# A nanobody against a Methylobacterium PIN domain protein

An arginine on one of the target's helices was the most distinctive residue of this site, meeting the binder through both packing and hydrogen bonds. Around it lay a helical surface rich in alanine and bordered by charged side chains. The target was a PIN domain-containing protein from Methylobacterium, and the binder was a nanobody of 116 residues.

Target sequence: MIGLDTNVLLRWLVDETVWPVDNPEQVADATRILSDPNERFFVNTVVLAEVVWVLNKPLQQRKSVLVDLLRRLIEASNVEIERRDAAADAIARFAAGGGGFSDHLIGAINRHGGCDTTLTFDRKAVQAADFTRLGPTS

Starting nanobody: EVQLVESGGGQVETGGSLRLSCQASGSTSSILVMAWFRQRPGKEREFVATIMWGDGSTTYGSSVKGRFTISRDNAKSTVYLQMNSLKPEDTAVYYCYAFGRIEDSWGQGTQVTVSS

The two are predicted to dock like this:
Amino acid sequence: MIGLDTNVLLRWLVDETVWPVDNPEQVADATRILSDPNERFFVNTVVLAEVVWVLNKPLQQRKSVLVDLLRRLIEASNVEIERRDAAADAIARFAAGGGGFSDHLIGAINRHGGCDTTLTFDRKAVQAADFTRLGPTS
Amino acid sequence: EVQLVESGGGQVETGGSLRLSCQASGSTSSILVMAWFRQRPGKEREFVATIMWGDGSTTYGSSVKGRFTISRDNAKSTVYLQMNSLKPEDTAVYYCYAFGRIEDSWGQGTQVTVSS
């Protein structure tokens, strides 16, 4: 089983009609490697969060595109996702409404790990619904 | 495609209970996660509860934890929300949501009104 870094995974997930590709050999290589029927691949939660950050911030992709790519990733038969149930929970809640993917992922991992809540100072993180804000509101 | 139909909404006094149902039809084998959301008057839609379709694990929003219980009947493709110790701030339209392998789906919503 082979671990995937974010840049390999992005080349596999990228649709060239969605954003420009300056290295088509890497896209072809990623496609060939991940099409091997005799190999299985592993994506950890750090890579999952980084993929979404890269697509959202520098590549400016809409939430619907992010959700569609995450759906493809989690349903790929040759890809093992670290804490798949927590990831699916996070993706579903991200797709359904407010809050960033990283906050949903942190909350979901903690919930599936047995936590009642996740503490935060961040006002934005409360949108994930499992977070408890600390400190004064003003 | 998955279609969702909520039922069980209505008016109840503070401290009362209601049970919402959400029946899924169509491509129900594609469902990964089901959830309840609500939209309170003048507020954005907010998360209430989630149930994982595979292992049945559940999560709750902090404002409803301990009072609400999400459950499922896989044979009927139905999800329930048992709402106990209801408060006026629980007054909202409650939406069923299904996240699937291909697409997600929303119900039309059911009104819950908690009178003081």

Every structure and outcome here was computed, so each verdict reflects a predicted interface and not an assay. Residues are numbered sequentially along each chain, without an antibody numbering scheme. A script chose the mutations, making each on the working design, meaning the best one up to that point.

## Design 1: Phe99 to Leu

Phe99, in the binder's CDR3, packed against the target's Val67, Arg71, Ile91, Ala92 and Ala95. With Leu in its place, the verdict on predicted binding was far worse.

The variant could not be placed on the target with confidence. Leucine keeps the hydrophobic character but is smaller and lacks a flat ring, so it probably could not span the same patch. Phe99 stayed.

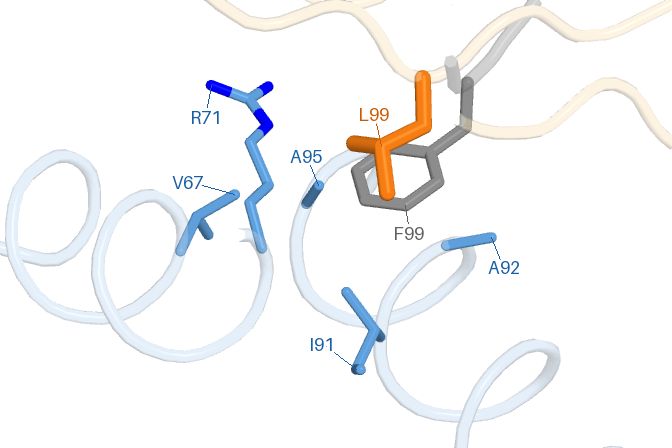
Phe99 to Leu beside target Val67, Arg71, Ile91, Ala92 and Ala95, with the old side chain in gray, the new one in orange and the target's residues in blue. The close-ups each come from a single predicted structure, whose polar contacts are dashed; the description keeps to bonds found in a majority of the models.

## Design 2: Ile102 to Thr

Further along CDR3, Ile102 made a backbone hydrogen bond to the target's Arg71. Benchmarked against the working design, the Thr variant ranked about equally for predicted binding.

Thr102 only grazed Arg71. Both side chains branch at the beta carbon and may support a similar loop shape, though the hydrogen bond was no longer evident. The mutation was not adopted here.

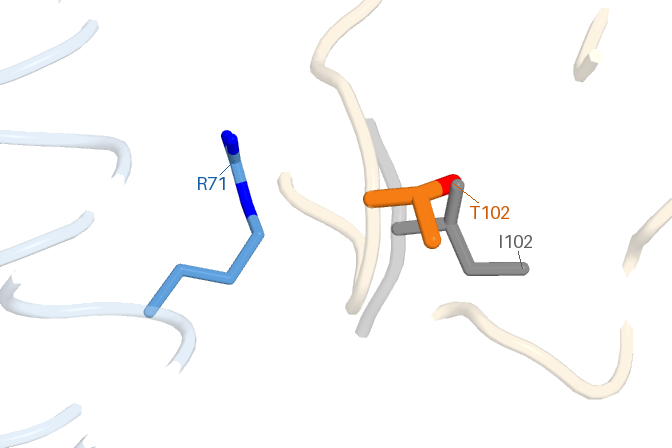
Ile102 to Thr, shown with target Arg71.

## Design 3: Val33 to Ser

Val33, in CDR1, rested on the target's Ala88 and Ala92. The Ser variant was predicted to bind less strongly than the working design.

No reliable pose emerged. Alanines offer only methyl groups to pack against, and a small, polar serine would be expected to cover them poorly. Val33 was retained.

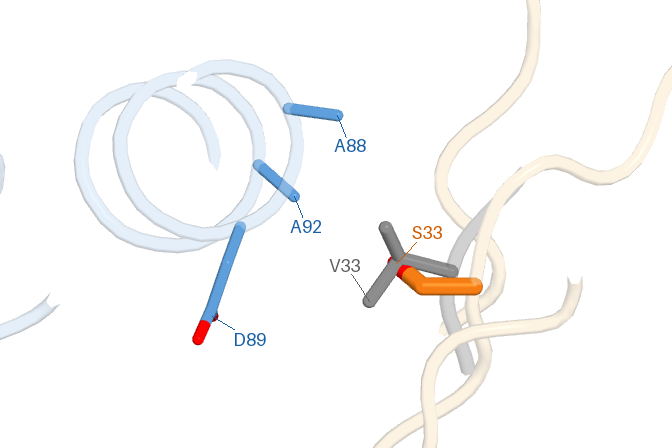
Val33 to Ser, laid onto the earlier design's pose, with target Ala88, Asp89 and Ala92.

## Design 4: Val33 to Thr

The same valine, lying against target Ala88 and Ala92, was next changed to Thr. This yielded a binder expected to grip the target less firmly.

Its placement was also uncertain. Threonine has nearly the shape of valine, with a hydroxyl in place of one methyl. Taken with the serine result, this suggested that the position needed a nonpolar surface and that shape alone was insufficient. The valine stayed.

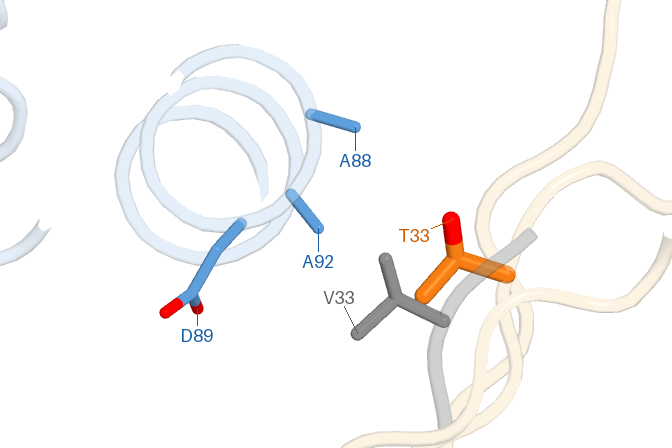
Val33 to Thr near target Ala88, Asp89 and Ala92.

## Design 5: Thr50 to Val

Thr50, in CDR2, made only glancing contact with the target's Asp89 and Arg93. The modelling suggested that Val here hindered recognition of the target.

There was no trustworthy pose to inspect. This mutation exchanged a hydroxyl for a methyl beside charged target residues, plausibly removing a hydrogen-bonding partner for Asp89. The working design kept Thr50.

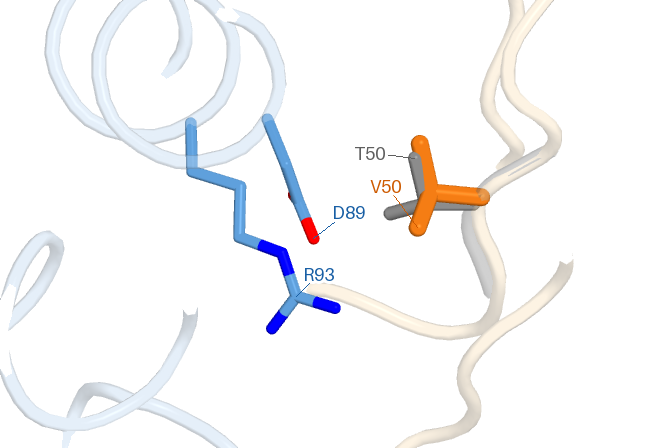
Thr50 to Val, with target Asp89 and Arg93.

## Design 6: Asp55 to Gly

Asp55, also in CDR2, held its negative charge close to that of the target's Asp85. When it became Gly, predicted binding improved.

Gly55 had no persistent contact with the target, so the likely benefit was relief of repulsion between the carboxylates. Glycine's backbone freedom may also have eased the loop's turn. This variant became the working design.

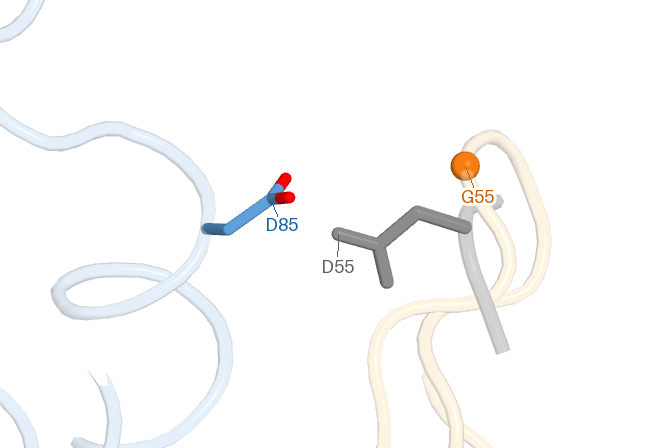
Asp55 to Gly, shown with target Asp85.

## Design 7: Tyr97 to Ile

Tyr97, at the base of CDR3, lay against the target's Ala96 in the working design. Set against that design, the Ile variant ranked far lower for predicted binding.

It found no convincing position on the target. A broad aromatic ring can lie over an alanine on a helix face, whereas the shorter, branched isoleucine probably could not reach as well. Tyr97 was kept.

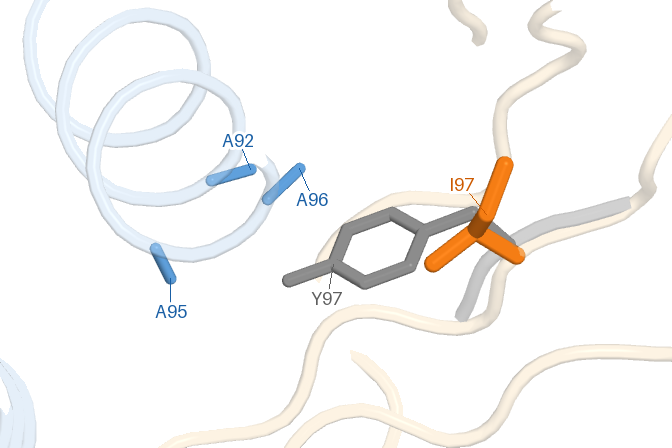
Tyr97 to Ile, laid onto the earlier design's pose, with target Ala92, Ala95 and Ala96.

## Design 8: Leu32 to Ile

In the working design, Leu32 of CDR1 only brushed the target's Glu75. The Ile variant was computed to bind more strongly.

Ile32 packed against Glu75. Since the two residues are isomers, the gain presumably came from shape, with the branch nearer the backbone fitting better against the glutamate's aliphatic stem. Ile32 was carried forward alongside Gly55.

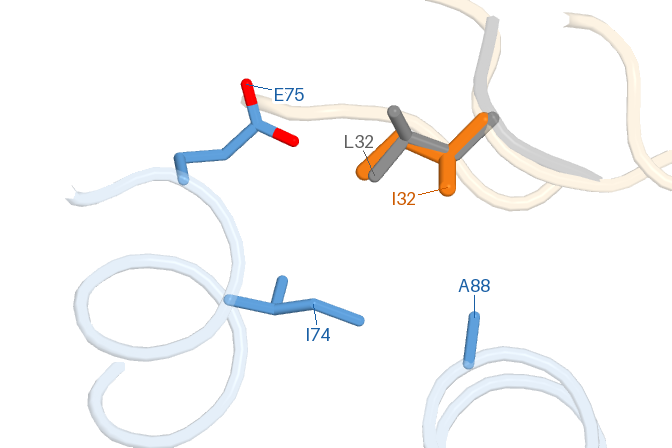
Leu32 to Ile among target Ile74, Glu75 and Ala88.

## Design 9: Ile32 to Phe

The new Ile32, packed on target Glu75, was then replaced by Phe. The resulting binder was predicted to hold the target far less firmly than the working design.

Phe32 packed on the target's Ile74 instead, and the binder's framework residue Phe47 picked up a contact with target Ala129. That distant change suggested the bulky ring had shifted the nanobody's seating, at a cost the new contacts did not repay. Ile32 remained.

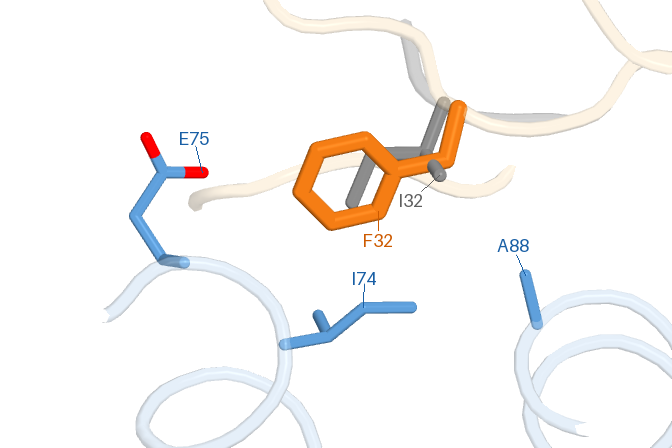
Ile32 to Phe among target Ile74, Glu75 and Ala88.

## Design 10: Glu103 to Trp

Glu103, in CDR3, lay at the fringe of the interface, just touching the target's Arg71. The prediction was that Trp here greatly hindered recognition.

No dependable pose was obtained, and so light an original contact did not explain the size of the loss. The glutamate may have complemented the arginine's charge at a distance, or the large indole may have disturbed the loop. Glu103 was left in place.

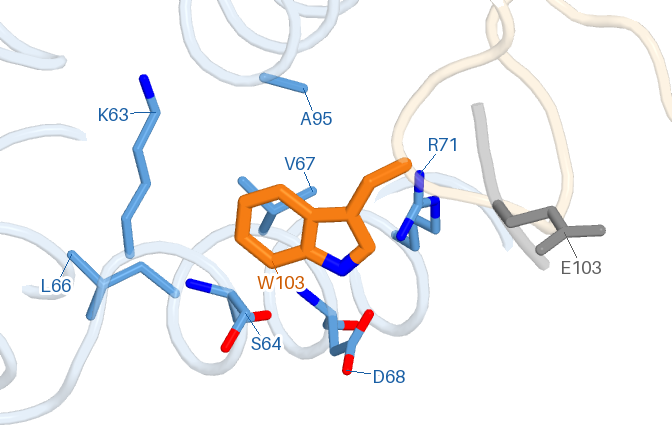
Glu103 to Trp, laid onto the earlier design's pose, with target Lys63, Ser64, Leu66, Val67, Asp68, Arg71 and Ala95.

## Design 11: Phe99 to Gln

Phe99 still covered the target's Val67, Arg71, Ile91, Ala92 and Ala95. With Gln there, predicted binding worsened sharply.

The complex could not be modelled with confidence. Glutamine has some reach, but its polar amide would be a poor partner for this largely hydrophobic surface. The working design was unchanged.

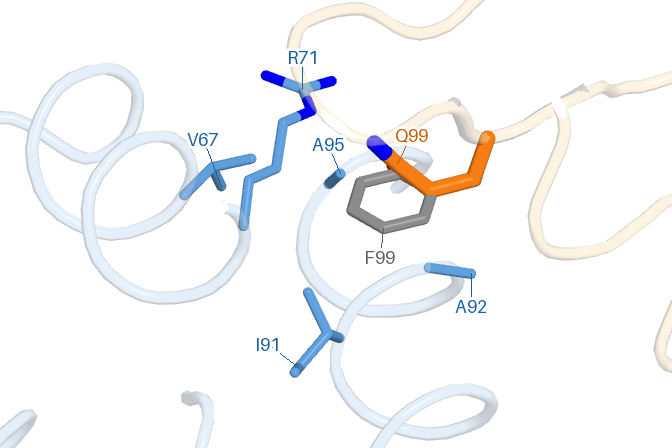
Phe99 to Gln, laid onto the earlier design's pose, with target Val67, Arg71, Ile91, Ala92 and Ala95.

## Design 12: Ile102 to Thr

Ile102, with its backbone hydrogen bond to target Arg71, was changed to Thr in a binder that now carried Ile32 and Gly55. Compared with the working design, the variant ranked higher for predicted binding.

As in design 2, Thr102 made only slight contact with Arg71, so the contacts did not account for the gain. The different outcome may have reflected the intervening mutations or variability in the prediction. Thr102 joined the working design.

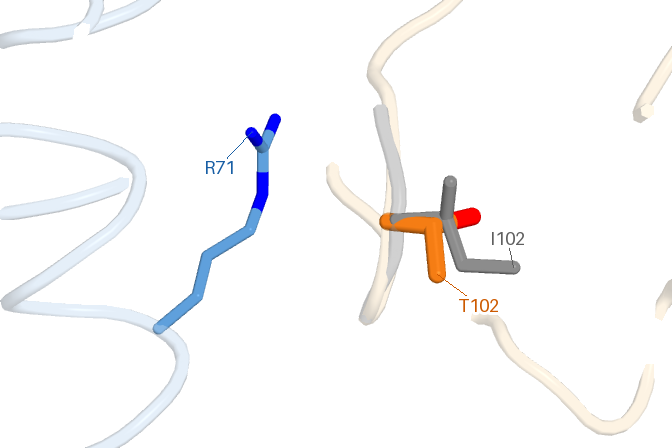
Ile102 to Thr beside target Arg71.

## Design 13: Phe99 to Leu

On this updated background, Leu replaced the Phe99 ring that lay across target Val67, Arg71, Ile91, Ala92 and Ala95. The variant was expected to bind far less strongly than the working design.

This time there was a pose to read. Leu99 kept Ile91 and Ala92 but lost Val67, Arg71 and Ala95, supporting the idea that it was too small for the patch. The binder's Thr102 gained a backbone hydrogen bond to Arg71, which evidently did not compensate. Phe99 was retained.

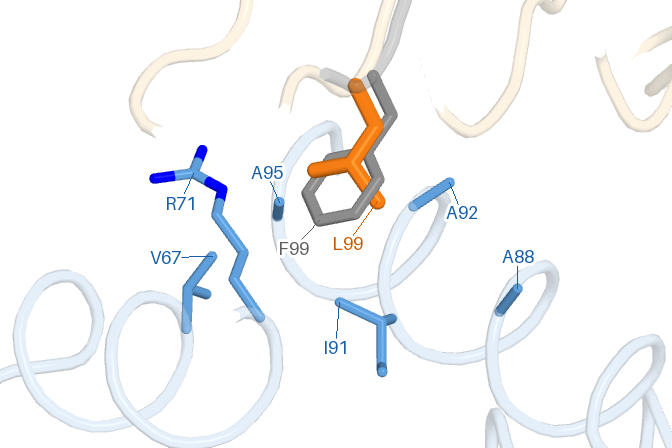
Phe99 to Leu, with target Val67, Arg71, Ala88, Ile91, Ala92 and Ala95.

## Design 14: Phe99 to Ser

Phe99, bridging from target Val67 and Arg71 to Ile91, Ala92 and Ala95, was changed to Ser. This gave a binder with a far weaker predicted grip.

Its position on the target was unresolved. Serine offers neither bulk nor a hydrophobic face and would probably leave the patch uncovered. The mutation was discarded.

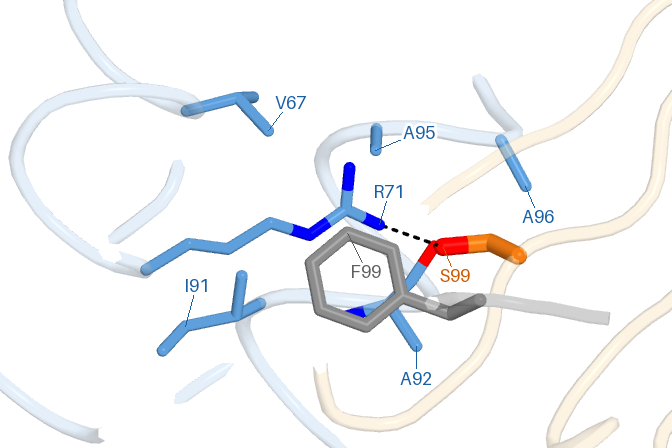
Phe99 to Ser, with target Val67, Arg71, Ile91, Ala92, Ala95 and Ala96.

## Design 15: Phe99 to Ile

Ile was substituted for Phe99 at the same patch of target Val67, Arg71, Ile91, Ala92 and Ala95. The calculation suggested that recognition was severely impaired.

No credible pose resulted. Like leucine, isoleucine is hydrophobic but smaller than phenylalanine, and all the replacements together pointed to a need for the ring's size and flatness. Phe99 stayed.

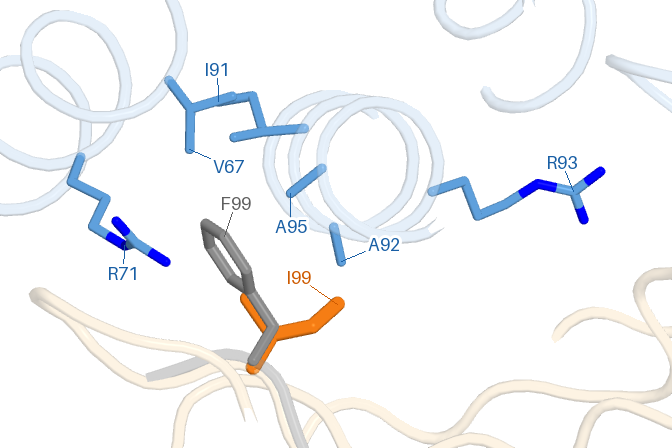
Phe99 to Ile, laid onto the earlier design's pose, with target Val67, Arg71, Ile91, Ala92, Arg93 and Ala95.

## The resulting nanobody

The best overall was design 12, combining Leu32 to Ile, Asp55 to Gly and Ile102 to Thr. It ranked far above the starting nanobody for predicted binding, although its modelled interface was only moderately confident.

Final sequence: EVQLVESGGGQVETGGSLRLSCQASGSTSSIIVMAWFRQRPGKEREFVATIMWGGGSTTYGSSVKGRFTISRDNAKSTVYLQMNSLKPEDTAVYYCYAFGRTEDSWGQGTQVTVSS

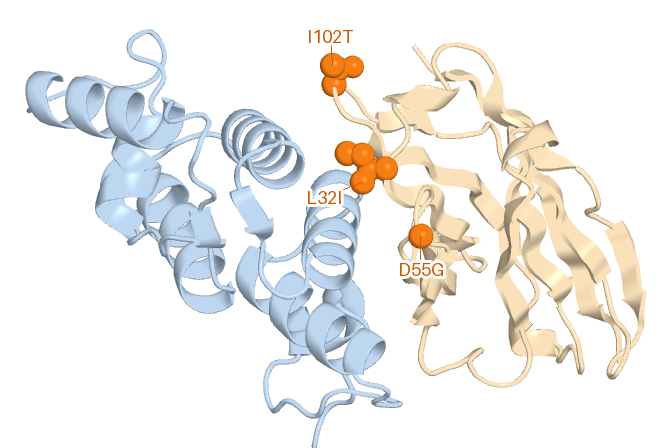
The whole final complex, with the target in pale blue, the binder in pale orange and the side chains that differ from the start as orange spheres.

## What this target wants from a binder

The predictions favored broad, nonpolar cover for the target's helical face. Binder position 99 did best with Phe across Val67, Arg71, Ile91, Ala92 and Ala95, position 97 with Tyr over Ala92 and Ala96, and position 33 with Val against Ala88 and Ala92. Framework Phe37 and Trp106 also packed on target Ala96, and Phe47 on Arg93, though these were never varied.

Around that core, the predictions favored Ile32 against target Glu75, Gly55 in place of an acid near Asp85, and Thr50, which hydrogen-bonded to Asp89 in the final model. The case for Thr102 was less secure. Untested polar contacts completed the rim: binder Arg101 and Lys65 formed salt bridges with target Glu75 and Asp116, respectively, while hydrogen bonds joined the binder's Gly100 backbone to Arg71, Ser57 to His112, Thr59 to Asp89 and Ser62 to Asp130.

The predictions argued against giving up the rings at binder positions 97 and 99, putting a hydroxyl at 33 or removing the one at 50, placing a negative charge near target Asp85, and introducing bulky aromatics at binder positions 32 or 103.